# A helical minibinder against nucleoid-associated protein COX51_02165

Picture a phenylalanine on a target helix, with binder side chains gathered around its ring. That is the centre of our site on the bacterial nucleoid-associated protein COX51_02165.

Here is the target: MQNIGNIMKQAKKFQERMESLQKELELKMVETTAGGGMVSVVVNGKFEIQSLKIDREVVNPDDLDMLQDLIVAAVNEGIRKAQEMASAEMAKLTGGLNMPGLF

And here is our starting 90-residue minibinder: SPARELAELIGRLLRRFEGQFAGSNRMAVFLMEIVVAFFRGQLADVLANSPDPRKRDEQIGVLREKFLQHYERLWRKFERERQARLRAAS

Computed backbone of the complex, before any changes:
Amino acid sequence: MQNIGNIMKQAKKFQERMESLQKELELKMVETTAGGGMVSVVVNGKFEIQSLKIDREVVNPDDLDMLQDLIVAAVNEGIRKAQEMASAEMAKLTGGLNMPGLF
Amino acid sequence: SPARELAELIGRLLRRFEGQFAGSNRMAVFLMEIVVAFFRGQLADVLANSPDPRKRDEQIGVLREKFLQHYERLWRKFERERQARLRAAS
């Protein structure tokens, strides 16, 4: 890392890896559950919810608060896991550089 | 100094990028933070390993140019996406 030629080569390599990272994150998925599997959420590496599945047993019109709590729990955990997944892919790209505040 | 100026530019442009995209595009901010971390690391490496001030300043100039190219590329990409969403919502 001590001459301009090396800097330019590493910048080009980084650009290529960034493009690959963007494509890979779109395809990666995490699944989370709450309520012992009664609510299931899939989130991708772009932090988008891909699916939500609800077991009929947890659907009670007289207790919607429990259902809402399970959905919020599953979604929040799914987003957290997706962020961890994206950070792990970034660590591979940056060689483990310190990146405070990213997640 | 050129090193201080680049460090300040990186910070200022990151904050501007976050201001533009944080409310609407988490992926955009995530990718820009990766770019910032890479160029901060490269700046640290130049400072640690380039004792000749003239060569060091030249290397920092190249880092500035490459950082701005990455910044502009991401800004244009996500600004186009933002504008397309606004048109679709109208």

The ring belongs to target Phe14, and the binder meets the site with its second and third helices. Every swap is in the binder, and each mutant is compared with the parent, the best design so far. All structures and outcomes here are computed predictions, untested at the bench.

## The middle of helix 2

We begin with I34L, which performs about like the parent in silico. Binder Ile34 rests against target Phe14, Met18 and Met90. Leucine gives up Met90, while binder His70 picks up target Ala11. Either hydrophobic shape seems acceptable, and we keep isoleucine.

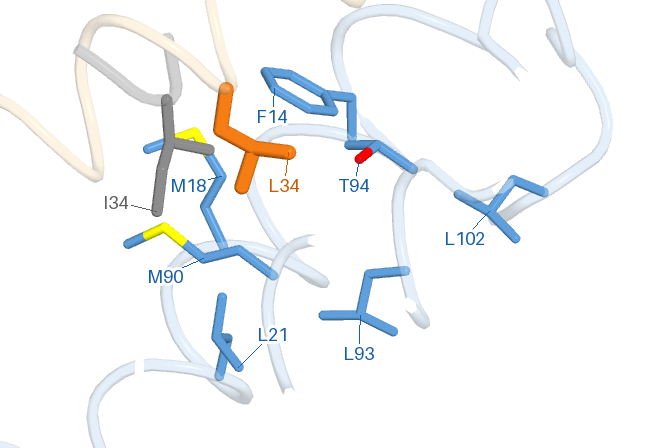
I34L near target Phe14, Met18 and Met90, with the old side chain gray, the new one orange and target residues blue. Each close-up shows one of several predicted models, with close polar atoms joined by dashes; a bond that most other predictions lack is treated as absent in the text.

L31Q is predicted to leave binding essentially unchanged. Like leucine, glutamine lies against target Met18 and Gln22, and it adds a hydrogen bond to Gln22. That bond may only repay the cost of taking an amide out of water. Leucine stays.

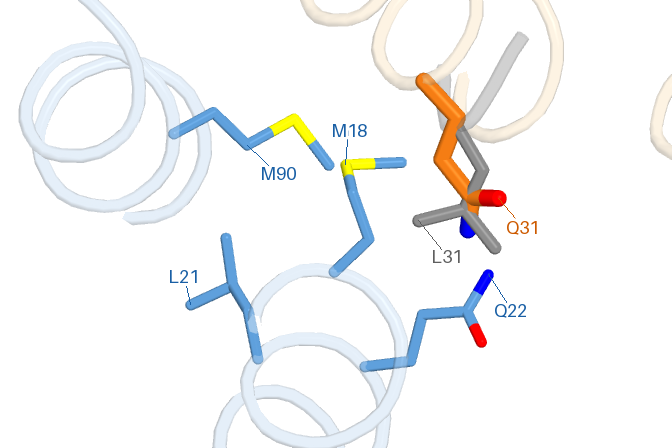
L31Q beside target Met18, Leu21 and Gln22.

## Along the length of helix 2

The mutant with R26I, E33A and A37S is expected to be a much weaker binder. In the parent, Arg26 leans on target Phe47, while Glu33 and Ala37 just graze target Leu102 and Met99, respectively. The mutant cannot be placed reliably. Losing arginine's long reach along the ring may matter, but we cannot separate the swaps.

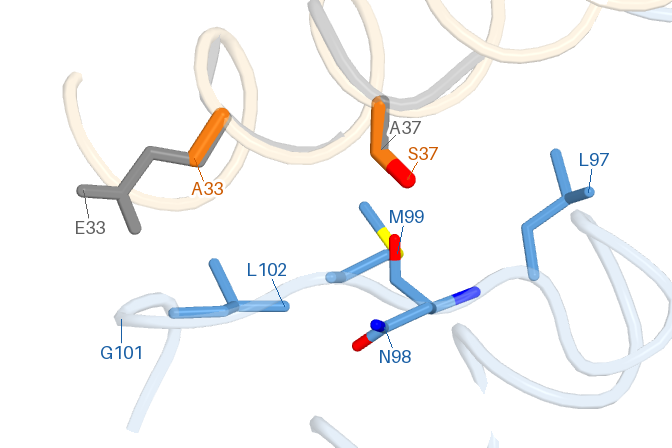
A37S and E33A, overlaid on the parent's pose, near target Met99 and Leu102.

Together, D45N, N49Y and S50M are predicted to weaken binding. Binder Asp45 has no lasting partner, Asn49 sits against target Gln2, and Ser50, in the following loop, brushes that same residue. Bulkier side chains might crowd this edge, though the mutant's position is too uncertain to tell.

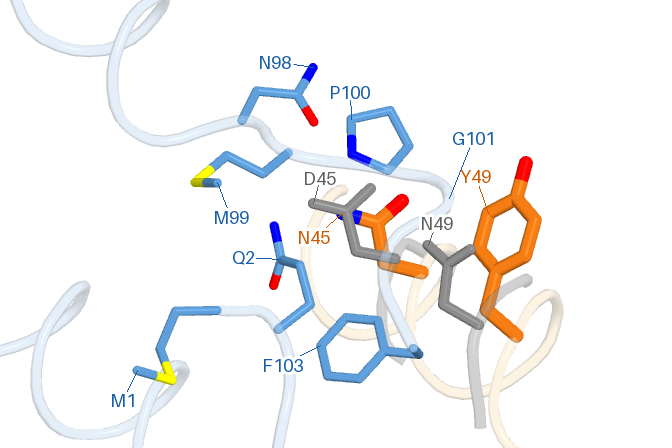
D45N and N49Y with target Met1, Gln2 and Pro100.

L31K underperforms badly in silico. Leucine's packing against target Met18 and Gln22 gives way to no dependable arrangement. Since neutral glutamine is tolerated here, the likely problem is a positive charge in a partly buried spot.

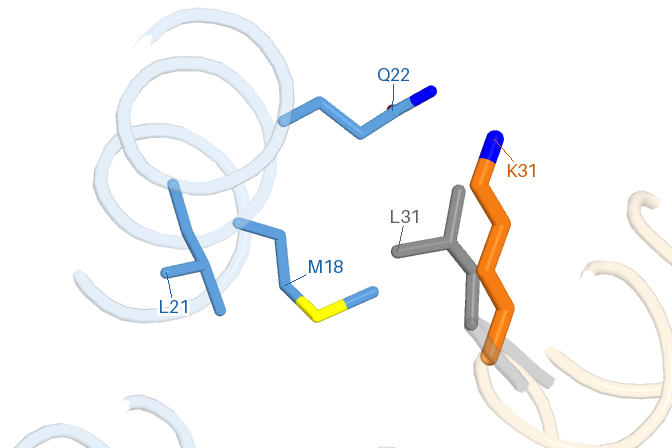
L31K beside target Met18, Leu21 and Gln22.

Combining M27V, A37I and Q42K is predicted to weaken binding sharply. The parent's Met27 reaches target Leu25 and Lys46, while its Ala37 and Gln42 skim target Met99 and Gln10. Valine may be too short to replace methionine, but with simultaneous swaps and no trustworthy complex, the cause stays open.

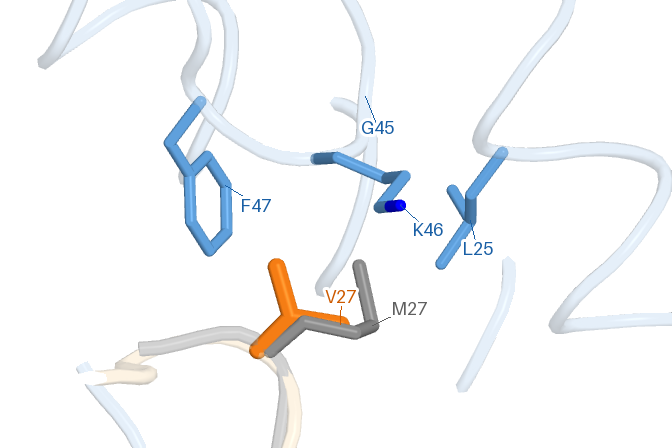
M27V, overlaid on the parent's pose, near target Leu25, Lys46 and Phe47.

With Q42F alone, we expect a far weaker binder. Binder Gln42 hardly meets target Gln10, and the mutant has no clear placement, so the contacts do not explain the loss. Perhaps a rigid ring fits poorly where a flexible amide sat. Our parent is still the starting design.

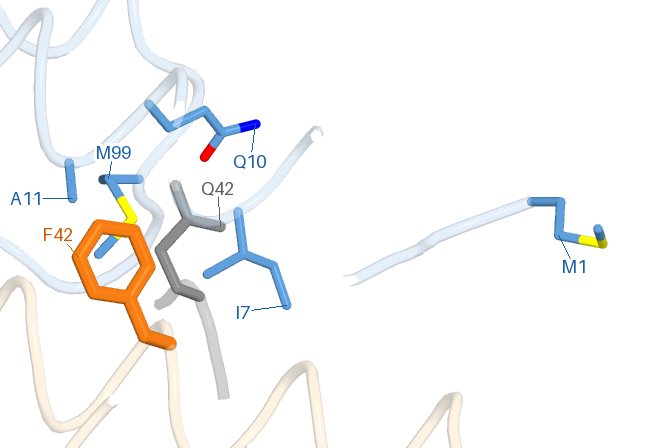
Q42F near target Ile7, Gln10 and Ala11.

## Around target Phe14 and Phe47

On helix 3, H70F outperforms the parent in silico. Both rings lie against target Phe14 and Gln15, although binder Lys66 loses touch with target Ala11 in the mutant. A less polar ring plausibly suits its aromatic neighbour. This mutant becomes the parent.

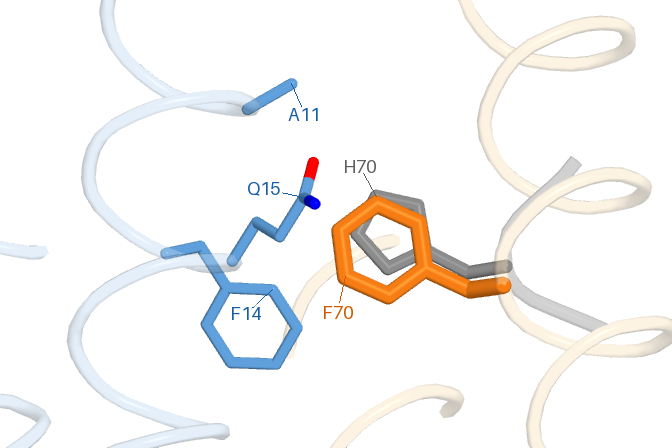
H70F beside target Ala11, Phe14 and Gln15.

Now take M27Y, S50E and F70H, which together are predicted to strengthen binding. Binder Tyr27 keeps methionine's partners, target Leu25 and Lys46, and adds Phe47. Binder Glu50, like serine, only brushes target Gln2, and the restored His70 meets target Phe14 without Gln15. The new contact between rings is an attractive explanation, but this mutant does not isolate it. We carry all three swaps forward.

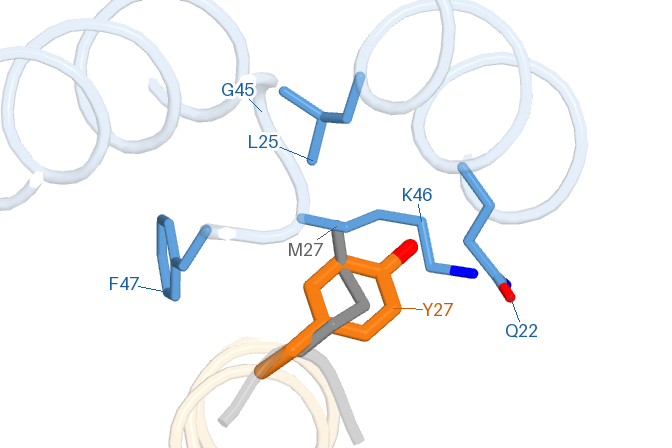
M27Y with target Leu25, Lys46 and Phe47.

The combination of Y27L, A37N and E50Y greatly underperforms in silico, with no reliable bound arrangement. It removes the binder ring that meets target Leu25, Lys46 and Phe47. The parent's Ala37 and Glu50 make little or no contact, so suspicion falls on Y27L, although the other new side chains could also interfere.

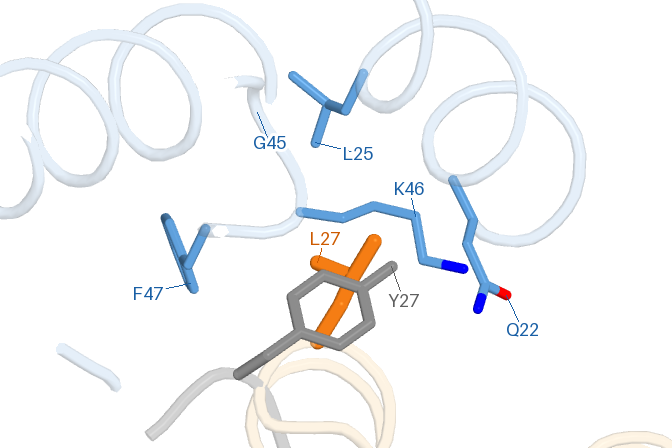
Y27L near target Leu25, Lys46 and Phe47.

A mutant carrying L31I, Q42R and H70R is expected to be a much weaker binder. In the parent, Leu31 meets target Met18 and Gln22, Gln42 skims target Gln10 and Gly101, and His70 rests on target Phe14. The mutant's placement is unresolved. Branching near the backbone or added positive charge could each disturb the fit.

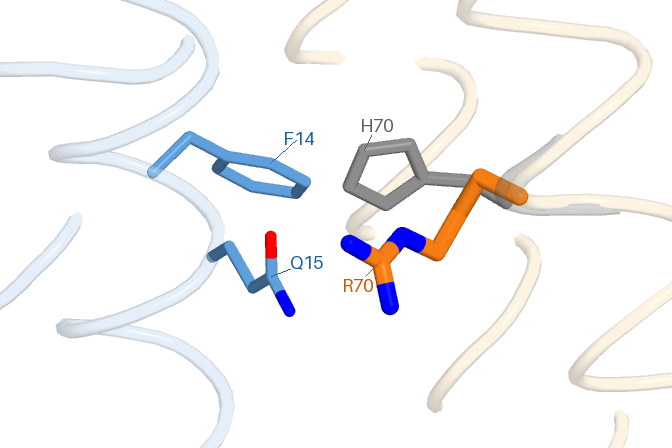
H70R, overlaid on the parent's pose, beside target Phe14 and Gln15.

Y27W is predicted to weaken binding. Tryptophan retains target Leu25, Lys46 and Phe47 and even reaches Gln22, while a contact between binder Asp45 and target Pro100 disappears. Touching more of the target need not mean fitting it better: the larger ring may sit awkwardly. We keep tyrosine.

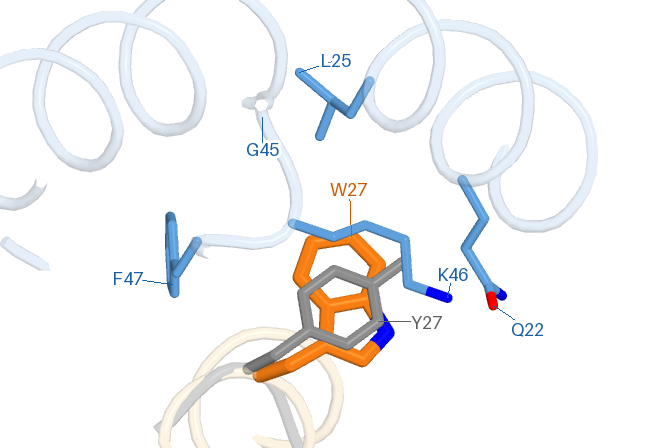
Y27W among target Gln22, Leu25, Lys46 and Phe47.

## Toward the target's amino terminus

For N49V, predicted binding is about the same. In this parent, Asn49 has no persistent target partner, and valine finds none either, which may explain the indifference. The contact between binder Asp45 and target Pro100 drops out here too, suggesting it matters little. Asparagine stays.

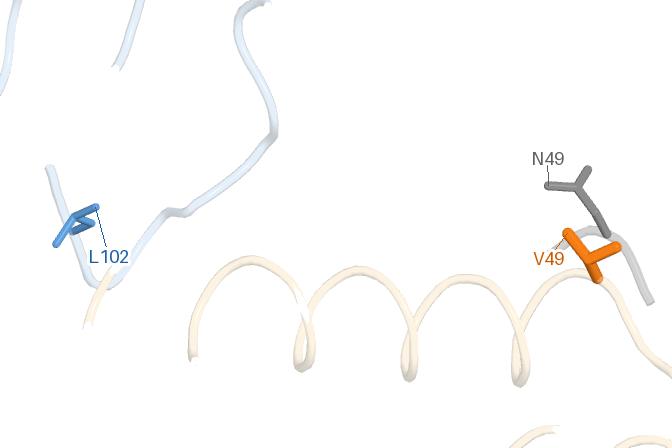
N49V with target Leu102.

K66L, on helix 3, is expected to give a stronger binder. Lysine and leucine both contact target Met8, but leucine offers a hydrocarbon surface without a charge, probably a better match for methionine. Elsewhere, binder Ala37 gains target Met99 and binder Asp45 loses target Pro100. This is our new parent.

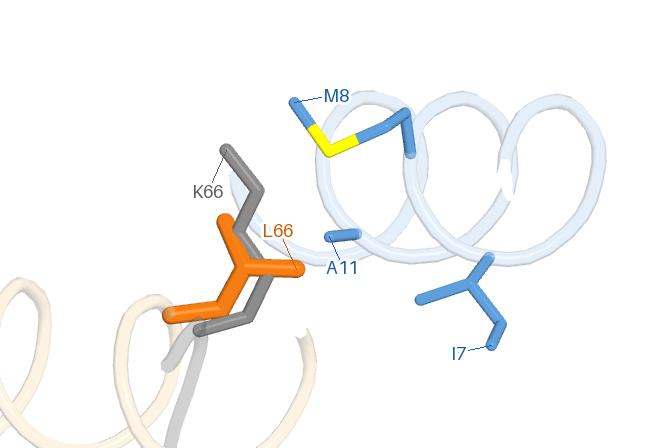
K66L beside target Ile7, Met8 and Ala11.

## Across the face of both helices

Y27Q is predicted to weaken binding greatly. In the current parent, Tyr27 lies against target Lys46 and Phe47, whereas glutamine keeps only Lys46. Because this swap comes alone, it supports the inference that tyrosine's fit against Phe47 matters.

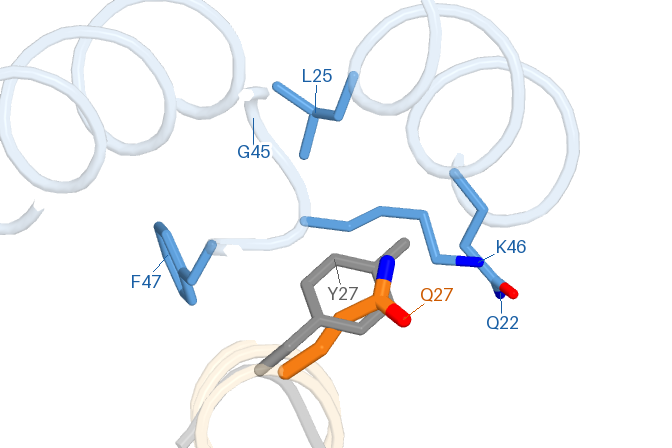
Y27Q near target Lys46 and Phe47.

With I34Y, V46E and V62G, the mutant underperforms by a wide margin in silico. The parent's Ile34 nestles among target Phe14, Met18 and Met90, its Val46 grazes target Ile7, and its Val62 covers target Ile4. No convincing complex emerges. Tyrosine could crowd the centre, glutamate puts charge near a hydrophobic residue, and glycine removes packing and may loosen helix 3. Any of these could contribute.

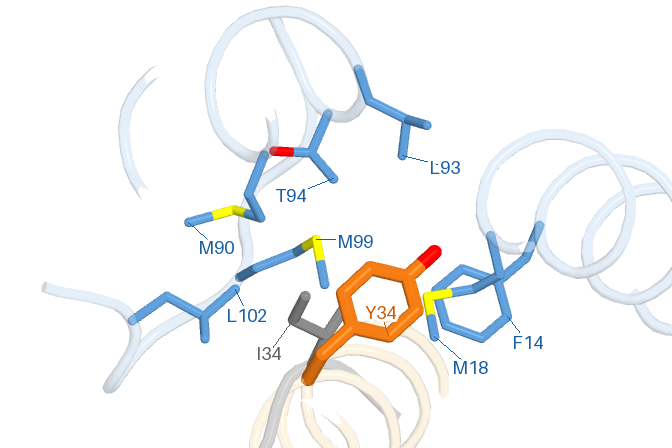
I34Y, overlaid on the parent's pose, among target Phe14, Met18 and Met90.

E50D, E58R and K77R together roughly match the parent in silico. Shortening binder Glu50 loses its hydrogen bond to target Asn3, and binder Arg58 only skims target Ile4, where glutamate was packed. Binder Arg77 turns lysine's glancing contact with target Gln22 into a hydrogen bond, but sits near the like charge of target Lys46. Gains and losses may cancel, and we keep the parent.

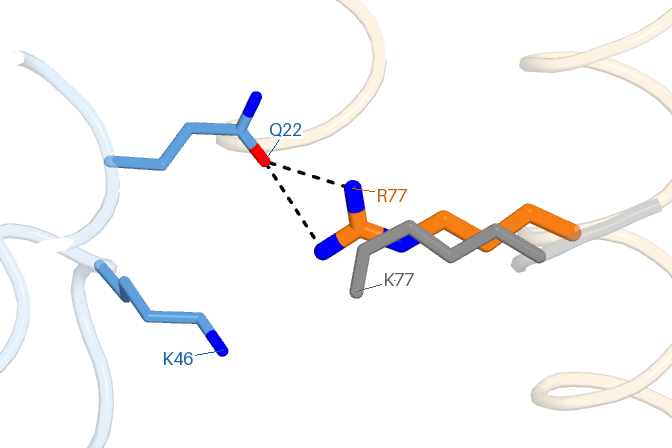
K77R with target Gln22 and Lys46.

## The whole interface

The best design overall carries M27Y, S50E and K66L, and is expected to be a far stronger binder than the start, with a confidently modelled interface.

Here is its sequence: SPARELAELIGRLLRRFEGQFAGSNRYAVFLMEIVVAFFRGQLADVLANEPDPRKRDEQIGVLRELFLQHYERLWRKFERERQARLRAAS

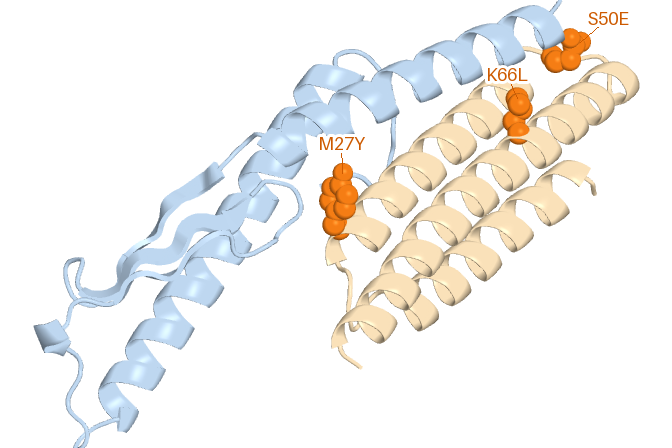
The final complex, with the target pale blue, the binder pale orange and the side chains changed by M27Y, S50E and K66L as orange spheres.

So what does this target want? The predictions favor a hydrophobic centre, with binder Ile34, Val35 and Phe38 around target Phe14. A ring at binder position 70 joins them. Histidine remains in the best design, hydrogen-bonding to target Gln15, although phenylalanine does better in the one direct comparison. Binder position 31 accepts leucine or neutral glutamine against target Met18 and Gln22.

At one end, the predictions favor binder Tyr27 over tryptophan or glutamine, alongside Arg26 against target Phe47. At the other, they favor binder Leu66 on target Met8, extending the strip where binder Val62 and Leu63 cover target Ile4 and Ile7. Binder Phe30 also lies against target Ala86 and Ser87, though no mutant probes it.

The predictions argue against lysine at binder position 31, phenylalanine at 42 and giving up the tyrosine at 27. Less certainly, because those swaps come in combinations, they also caution against crowding position 34 or stripping the side chain from 62.